# Mutating an antibody Fv against a DUF1934 protein

The target is a DUF1934 domain-containing protein from Lactobacillaceae.

Target sequence: MSATNNERPVSVKLQTTIHQDGDKETFTFTETGTLVEMNGTAYLRYTEHQAGFETPVTFKVRPNGEVSLKRSGESATHLRFMADQTIPTRYTTAQGSMLLDVQTTTLSANVADSFDSGIVEIAYSLLTGETILGDYTLRLEFNVN

Starting Fv, with heavy chain (HC) and light chain (LC) each numbered sequentially: VH: EVQLQQSGPVLVKPGASVKISCKASGYTFTSYTMHWVRQSNGKSLEWIGRINTDSGSASYKHNFKDKASLTVDKSSSTAYMELHSLTSEDSAVYYCARGNFDYWGQGTTLTVSS VL: QAVVTQESALTTSPGETVTLTCRSSTGAFTYDERVNWVQEKPDHLFTGLIAGRTNRLPGVPARFSGSLIGDKAALTITGAQTEDEAIYFCALKGLIDNVFGGGTKLTVL

Folding the sequences together gives this model.
Amino acid sequence: MSATNNERPVSVKLQTTIHQDGDKETFTFTETGTLVEMNGTAYLRYTEHQAGFETPVTFKVRPNGEVSLKRSGESATHLRFMADQTIPTRYTTAQGSMLLDVQTTTLSANVADSFDSGIVEIAYSLLTGETILGDYTLRLEFNVN
Amino acid sequence: EVQLQQSGPVLVKPGASVKISCKASGYTFTSYTMHWVRQSNGKSLEWIGRINTDSGSASYKHNFKDKASLTVDKSSSTAYMELHSLTSEDSAVYYCARGNFDYWGQGTTLTVSS
Amino acid sequence: QAVVTQESALTTSPGETVTLTCRSSTGAFTYDERVNWVQEKPDHLFTGLIAGRTNRLPGVPARFSGSLIGDKAALTITGAQTEDEAIYFCALKGLIDNVFGGGTKLTVL
Repeated sequence: MSATNNERPVSVKLQTTIHQDGDKETFTFTETGTLVEMNGTAYLRYTEHQAGFETPVTFKVRPNGEVSLKRSGESATHLRFMADQTIPTRYTTAQGSMLLDVQTTTLSANVADSFDSGIVEIAYSLLTGETILGDYTLRLEFNVN
Repeated sequence: EVQLQQSGPVLVKPGASVKISCKASGYTFTSYTMHWVRQSNGKSLEWIGRINTDSGSASYKHNFKDKASLTVDKSSSTAYMELHSLTSEDSAVYYCARGNFDYWGQGTTLTVSS
Repeated sequence: QAVVTQESALTTSPGETVTLTCRSSTGAFTYDERVNWVQEKPDHLFTGLIAGRTNRLPGVPARFSGSLIGDKAALTITGAQTEDEAIYFCALKGLIDNVFGGGTKLTVL
């Protein structure tokens, strides 16, 4: 039985494609971090690096199929995804908090029983009220080293 | 060739309303958002708002929400901005710009003078 | 609410590399915030150069590139030409709002 914290080194590749205003942009992060399994939930913790900025990320895959992505930083975000559902999320700016709706169109989470690897694919939209702010596809792949 | 052709210059008195047109050609009009921007004193740019050209849903910068109204006519590939309750501070050059700010109209000069 | 700050003026010479910068008062650029670069030439001739921070728009010369440097967005002109003399605006595209910088006048002597 593993002794302490059950942390394993992990490689993470996250790719997000954004469609907004007739525009398309793809962001890719390839990082290393730690994986922890707790009660069937996979927790991935890693830091995104972009031009000298570091953003701590927690990516969570629950046994009930819920997935969450939390970025902690100056513009903290916490996106929650569940197939065919719209979930409000808090978006914090310098002027305060606002609620955005995360509308999940499709969600596929394939995590190995050993938690050694996984692929999560999500298509979603961000909304304020009835207004679509953008459409997104997200693919996260992880492999324990 | 992508082109955005705006209506001509306008001279009006304070309190009037005006409607500026932006006719698009050379691309699929409904595939891109249309933005509206103004340039005051020949330098500074202010974003006014945008309209989804397929749905007609518009959103505005807070300080323009009571000043501007955006509409589209899909059959003529034309976007419109109506400006209300004009004051001399609204005198500027007004532009339409396609979604990723790649193509701009030639500008419409609005002069509000008593 | 965001204030977008650019150099007011820069001078370069033909063949030199020059970098224009763009900084947001709300801090580092996030997933939700993208930066576009726009060129204004005389008589209000506006043309897009860069979308989504780094993507050169079709027809834009290869000497133009967009990047992030620290907490700033950057437009780099590698091998500036005399026709690059213009005013350059960055536009911060947020989730809801867009904000333009004050513009940088680039002189090529």

Nothing here rests on measurement; every structure and every effect is a prediction.

## Candidate 1: HC Y32D and LC Y31H

Together, HC Y32D and LC Y31H are predicted to be neutral, so the starting design remains the parent, the best design so far. In CDR-H1, Asp32 gives up most of the tyrosine's packing on target Gly22. In CDR-L1, His31 keeps the contact with target Arg71, adds a hydrogen bond to it and reaches target Phe27 and Phe29. Elsewhere, polar bonds to target Asp21 give way to packing, so gains and losses may cancel.

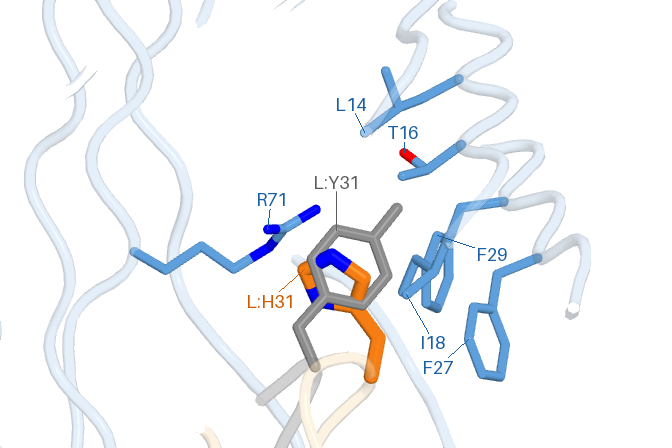
LC Y31H near target Phe27, Phe29 and Arg71, with the old side chain gray, the new one orange and target residues blue. Throughout, dashed lines are the polar contacts of just the one model drawn; the description keeps to bonds found in a majority of the models.

## Candidate 2: LC A28P

LC A28P is predicted to be beneficial and enters the parent. Both alanine and proline lie against target Phe53, so no new partner explains the gain. Proline may offer the aromatic ring a better nonpolar surface, or stiffen CDR-L1 in a useful shape.

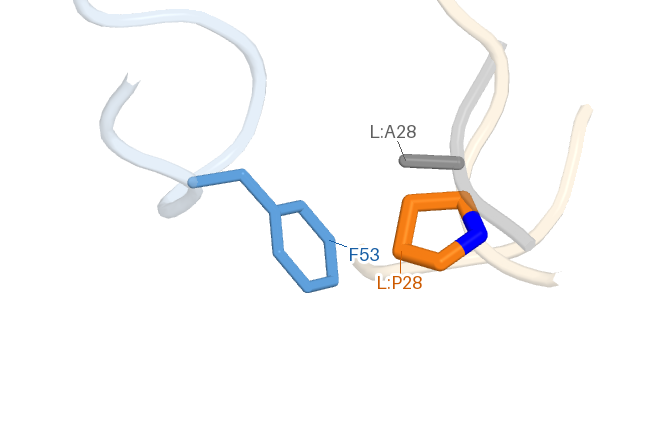
LC A28P beside target Phe53.

## Candidate 3: LC Y31F

The prediction for LC Y31F is neutral, and the parent stands. In this parent, LC Tyr31 hydrogen-bonds to target Thr16 and packs against Thr16, Phe27, Phe29 and Arg71. Phenylalanine retains only Phe29 and Arg71, which suggests that the hydroxyl contributes little.

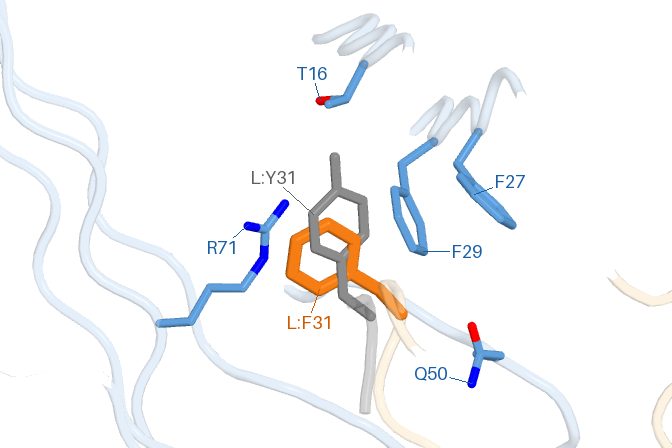
LC Y31F with target Thr16, Phe27, Phe29 and Arg71.

## Candidate 4: LC P28L and R34L

Combining LC P28L and R34L is predicted to be strongly deleterious, and both are discarded. Leu28 scarcely reaches target Phe53. Further along CDR-L1, Arg34 forms a hydrogen bond to target Gln20 and a salt bridge to Glu25, whereas Leu34 sets a hydrocarbon against the acidic Asp23 and Glu25. That looks like a poor match, though either mutation could be responsible.

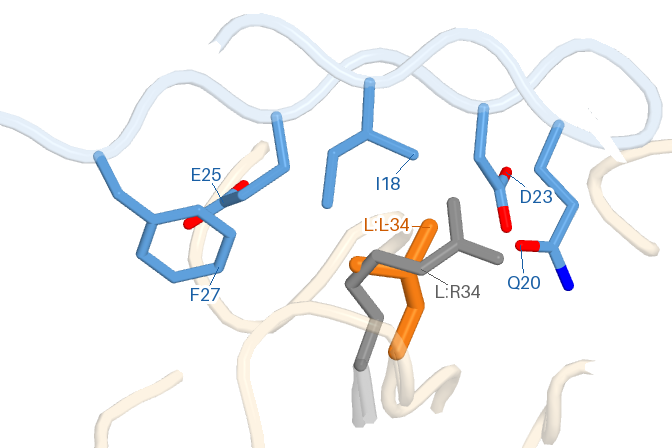
LC R34L with target Gln20, Asp23, Glu25 and Phe27.

## Candidate 5: LC L95I

LC L95I, in CDR-L3, is predicted to make little difference and is not kept. Leucine sits among target Tyr91, Leu100, Leu126 and Leu133. Isoleucine loses Leu100 but keeps the others, and its backbone hydrogen-bonds to target Gln20. This hydrophobic patch apparently accepts either isomer.

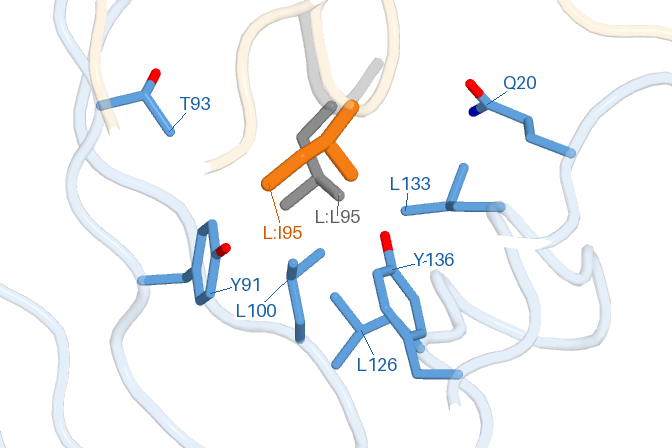
LC L95I among target Tyr91, Leu100, Leu126 and Leu133.

## Candidate 6: LC T26K and R53Y

A neutral effect is predicted for LC T26K with R53Y, leaving the parent unchanged. Lys26 in CDR-L1 rests on target Ala94, as threonine does. In CDR-L2, Tyr53 trades the arginine's hydrogen bond to target Gln50 for packing on Phe27, possibly an even exchange.

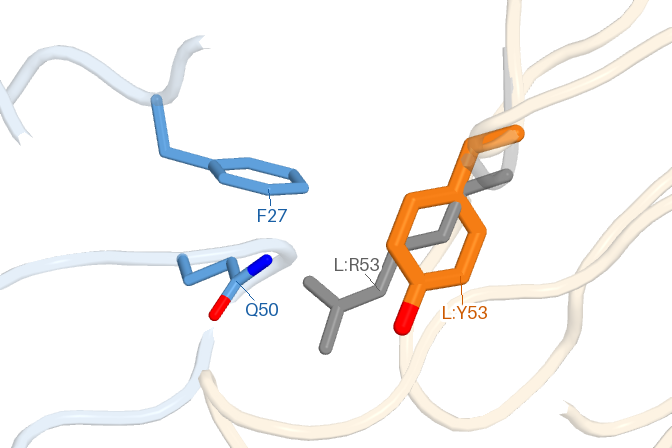
LC R53Y with target Phe27 and Gln50.

## Candidate 7: LC L95Y

LC L95Y is predicted to be strongly deleterious, so leucine stays. Tyrosine keeps target Tyr91 and Leu126 but exchanges Leu100 and Leu133 for Tyr136, while LC Arg53 loses its hydrogen bond to target Gln50. A large ring with a polar tip probably fits this patch less well than a compact aliphatic group.

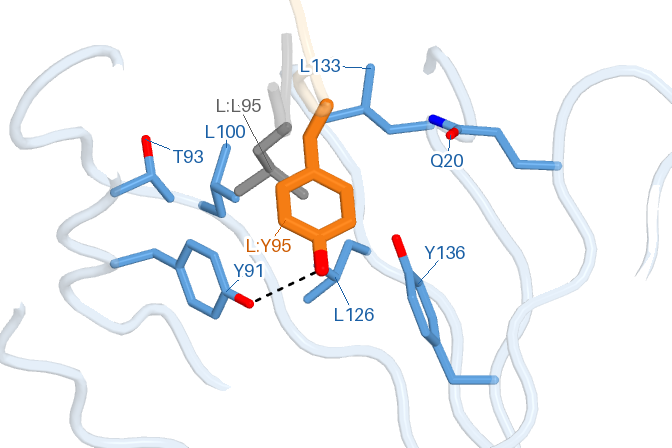
LC L95Y with target Tyr91, Leu100, Leu126, Leu133 and Tyr136.

## Candidate 8: LC L95F

For LC L95F the predicted effect is deleterious, though milder than with tyrosine, and the parent is retained. Phenylalanine makes the same contacts as isoleucine and adds target Tyr136, so contacts alone do not explain the decline. The series suggests that ring shape or bulk carries a cost, which a hydroxyl increases.

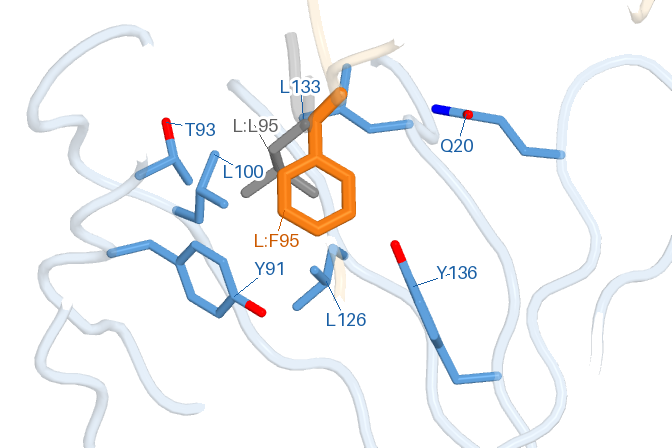
LC L95F with target Gln20, Tyr91, Leu126, Leu133 and Tyr136.

## Candidate 9: LC F29Y and Y31S

The pair LC F29Y and Y31S is predicted to be deleterious and is dropped. In CDR-L1, the backbone hydrogen bond from position 29 to target Gln50 disappears. Ser31 hydrogen-bonds to target Arg71 but is too small to cover Thr16, Phe27 and Phe29. Lost packing is a plausible cause, although the mutations cannot be separated.

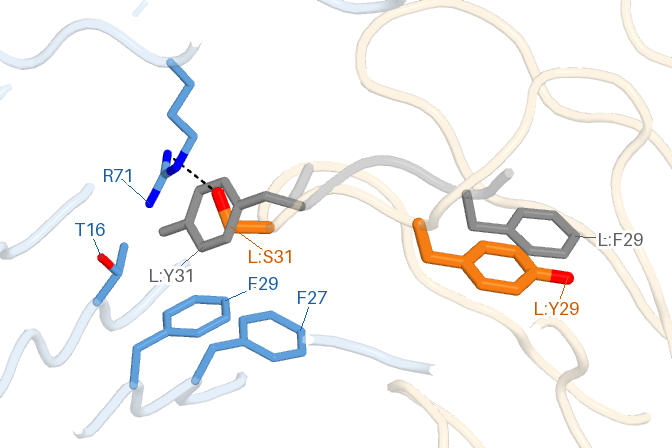
LC Y31S and F29Y, with target Thr16, Phe27, Phe29 and Arg71.

## Candidate 10: HC G99V and LC F29A

HC G99V with LC F29A is predicted to be highly deleterious, and neither is retained. In CDR-H3, valine presses on target Asp21, which glycine only grazes, and HC Tyr32 and Asn100 lose their packing on target Gly22 and Asp23. LC Ala29 loses the backbone bond to target Gln50. Valine may crowd the acidic turn, or removing the phenylalanine ring may unsettle CDR-L1.

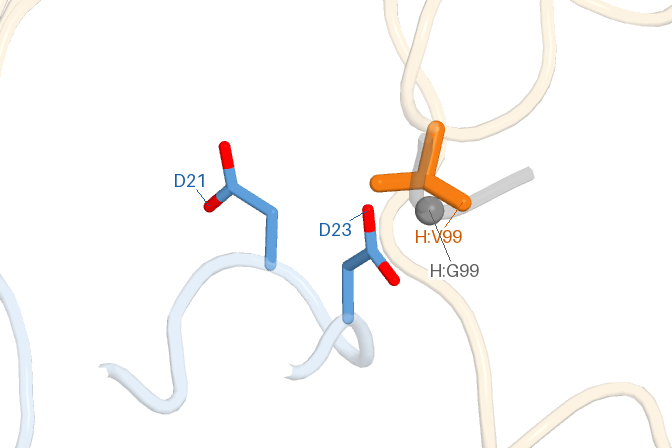
HC G99V near target Asp21 and Asp23.

## Candidate 11: HC T33S

HC T33S, in CDR-H1, is predicted to be neutral, and threonine remains. Serine preserves the side-chain hydrogen bond and packing with target Asp21, though a bond between their backbones is lost. The threonine methyl group seems dispensable.

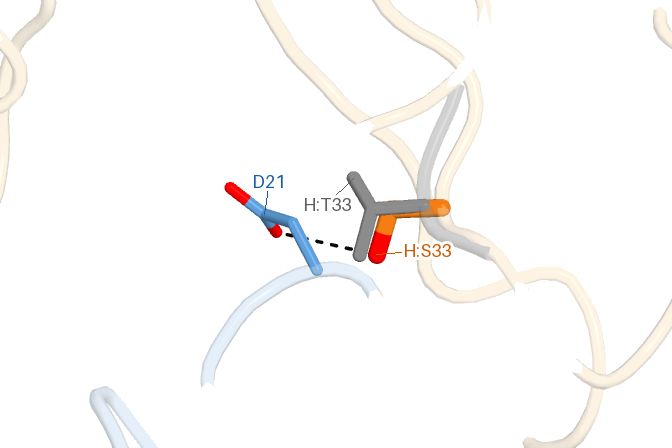
HC T33S beside target Asp21.

## Candidate 12: LC Y31I and R53H

LC Y31I and R53H are jointly predicted to be beneficial, and both join the parent. Ile31 gives up the hydrogen bond to target Thr16 and the contacts with Phe29 and Arg71, packing instead on Thr16, Ile18 and Phe27. His53 leaves target Gln50 for Phe27. LC Arg34 also reaches target Ile18, and LC Gly70 gains a backbone hydrogen bond with target Ala51. Better nonpolar coverage of the target's strands may outweigh the lost contacts, but neither mutation can be credited alone.

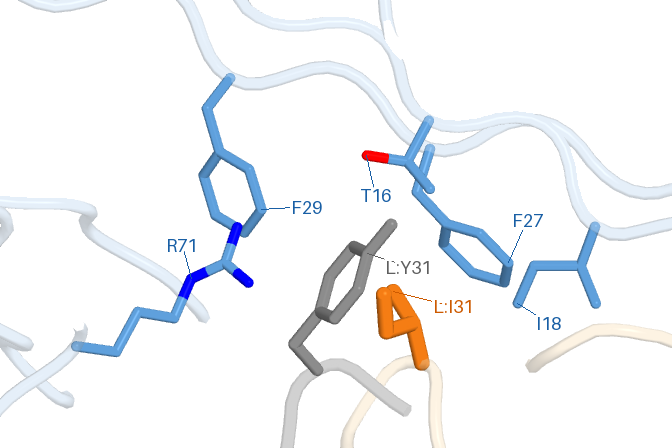
LC Y31I with target Thr16, Ile18, Phe27, Phe29 and Arg71.

## Candidate 13: HC T33Y and LC K93R

A deleterious effect is predicted for HC T33Y plus LC K93R, so the parent stands. In CDR-L3, Arg93 extends the lysine's salt bridging from target Asp21 to Asp23 and Glu25. However, HC Tyr33 loses the threonine's hydrogen bonds to Asp21, and HC Asn100 loses its backbone bond to Asp23. The extra charge pairing may not compensate for disturbing these bonds.

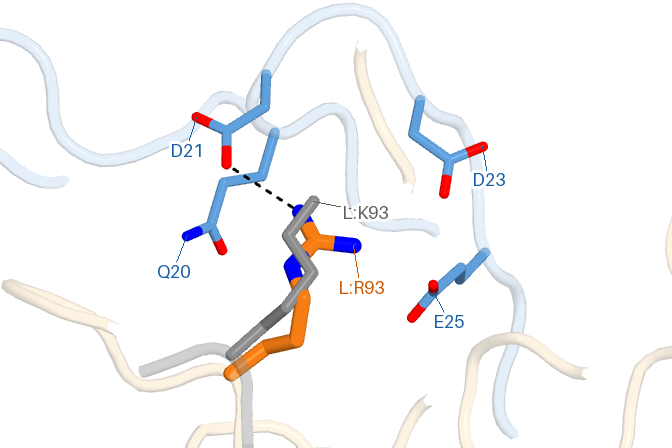
LC K93R with target Asp21, Asp23 and Glu25.

## Candidate 14: LC D32N

The mutation LC D32N is predicted to be beneficial and is carried forward. This CDR-L1 residue still packs on target Tyr91, but its hydrogen bond moves from Tyr91 to Tyr136. LC Ile31 gains contact with Tyr136, and LC Ser25 forms hydrogen bonds with target Gln95. An uncharged amide is probably easier to bury beside aromatic rings than a carboxylate.

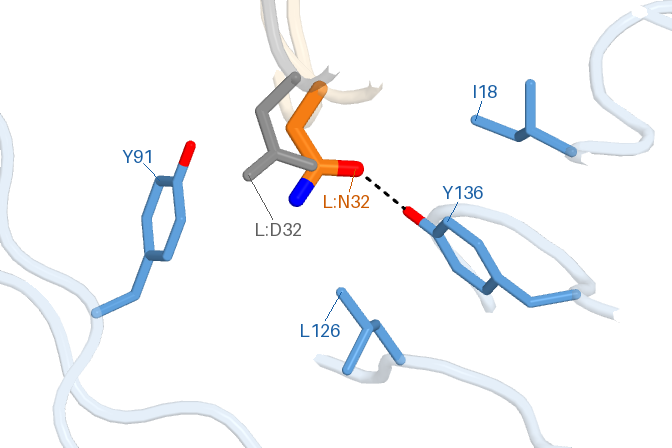
LC D32N with target Tyr91 and Tyr136.

## Candidate 15: HC Y32H and LC L95Y

Pairing HC Y32H with LC L95Y is predicted to be strongly deleterious, and both are rejected. HC His32 only brushes the target turn at Gly22, where tyrosine packs. LC Tyr95 exchanges target Leu133 for Leu100, and LC Ser25 and Thr26 lose target Gln95. Given its effect alone in candidate 7, L95Y is the likelier cause.

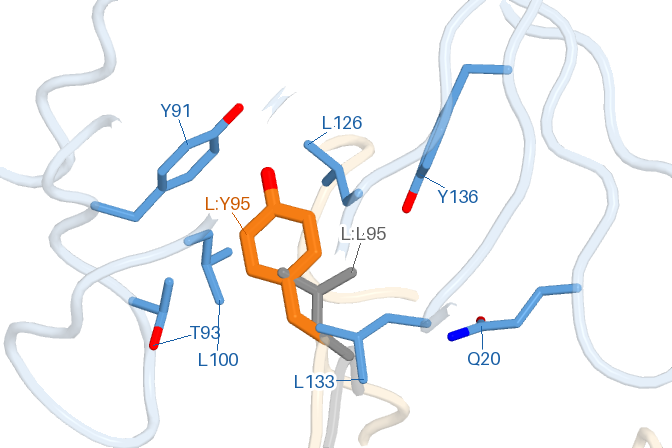
LC L95Y with target Tyr91, Leu100, Leu126 and Leu133.

## Candidate 16: LC I31P

LC I31P is predicted to be severely deleterious, so isoleucine stays. Its packing on target Thr16, Ile18, Phe27 and Tyr136 shrinks to glancing contact with Ile18 and Arg71. Hydrogen bonds from LC Ser25 to target Gln95 and from LC Glu33 to target Tyr91 also vanish, suggesting that proline here distorts CDR-L1.

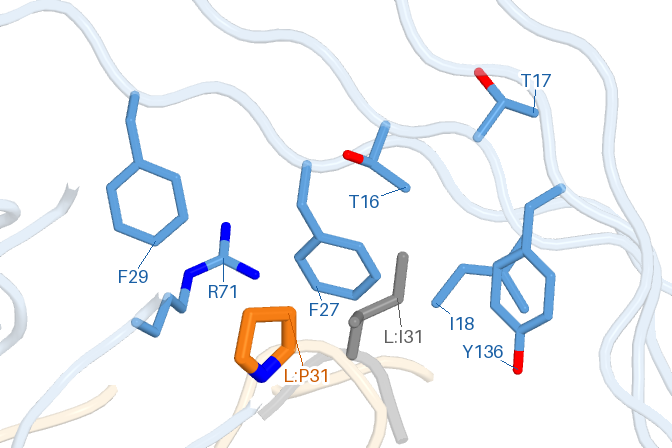
LC I31P with target Thr16, Ile18, Phe27, Arg71 and Tyr136.

## The final design

Candidate 14 is the best overall, carrying LC A28P, Y31I, D32N and R53H. It is predicted to be far better than the starting design, and its interface is modelled with confidence.

Final sequence: VH: EVQLQQSGPVLVKPGASVKISCKASGYTFTSYTMHWVRQSNGKSLEWIGRINTDSGSASYKHNFKDKASLTVDKSSSTAYMELHSLTSEDSAVYYCARGNFDYWGQGTTLTVSS VL: QAVVTQESALTTSPGETVTLTCRSSTGPFTINERVNWVQEKPDHLFTGLIAGHTNRLPGVPARFSGSLIGDKAALTITGAQTEDEAIYFCALKGLIDNVFGGGTKLTVL

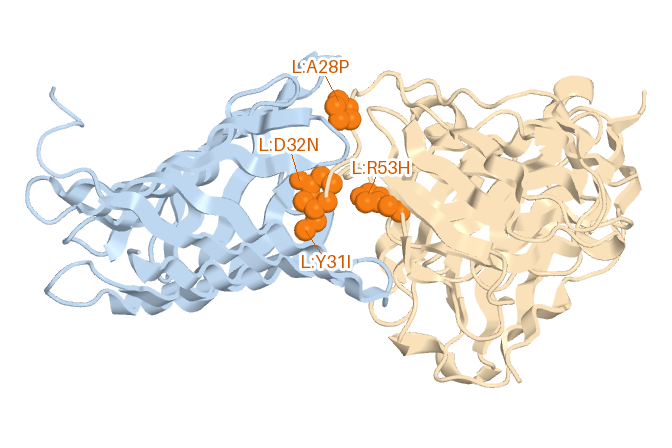
The final complex, with the target pale blue, the binder pale orange and side chains that differ from the start as orange spheres.

## What the predictions favor

The light chain carries most of the modelled interface. In CDR-L1, the predictions favor proline at 28 against target Phe53, isoleucine at 31 over target Thr16, Ile18 and Phe27, and an uncharged asparagine at 32 by target Tyr91 and Tyr136. LC His53, introduced together with Ile31, also covers Phe27. In CDR-L3, position 95 suits leucine or isoleucine against target Tyr91, Leu126 and Leu133, with LC Ile96 packing alongside.

The target's acidic turn appears to want hydrogen-bond donors and positive charge. A small hydroxyl residue at HC 33, along with HC His35, HC Arg50 and LC Lys93, engages Asp21, while HC Asn100 meets Asp23 and LC Arg34 meets Gln20.

The predictions argue most clearly against phenylalanine or tyrosine at LC 95 and proline at LC 31. On weaker evidence from paired mutations, they also discourage replacing LC Phe29 or Arg34, shrinking LC 31 to serine, and adding bulk at HC 33 or 99.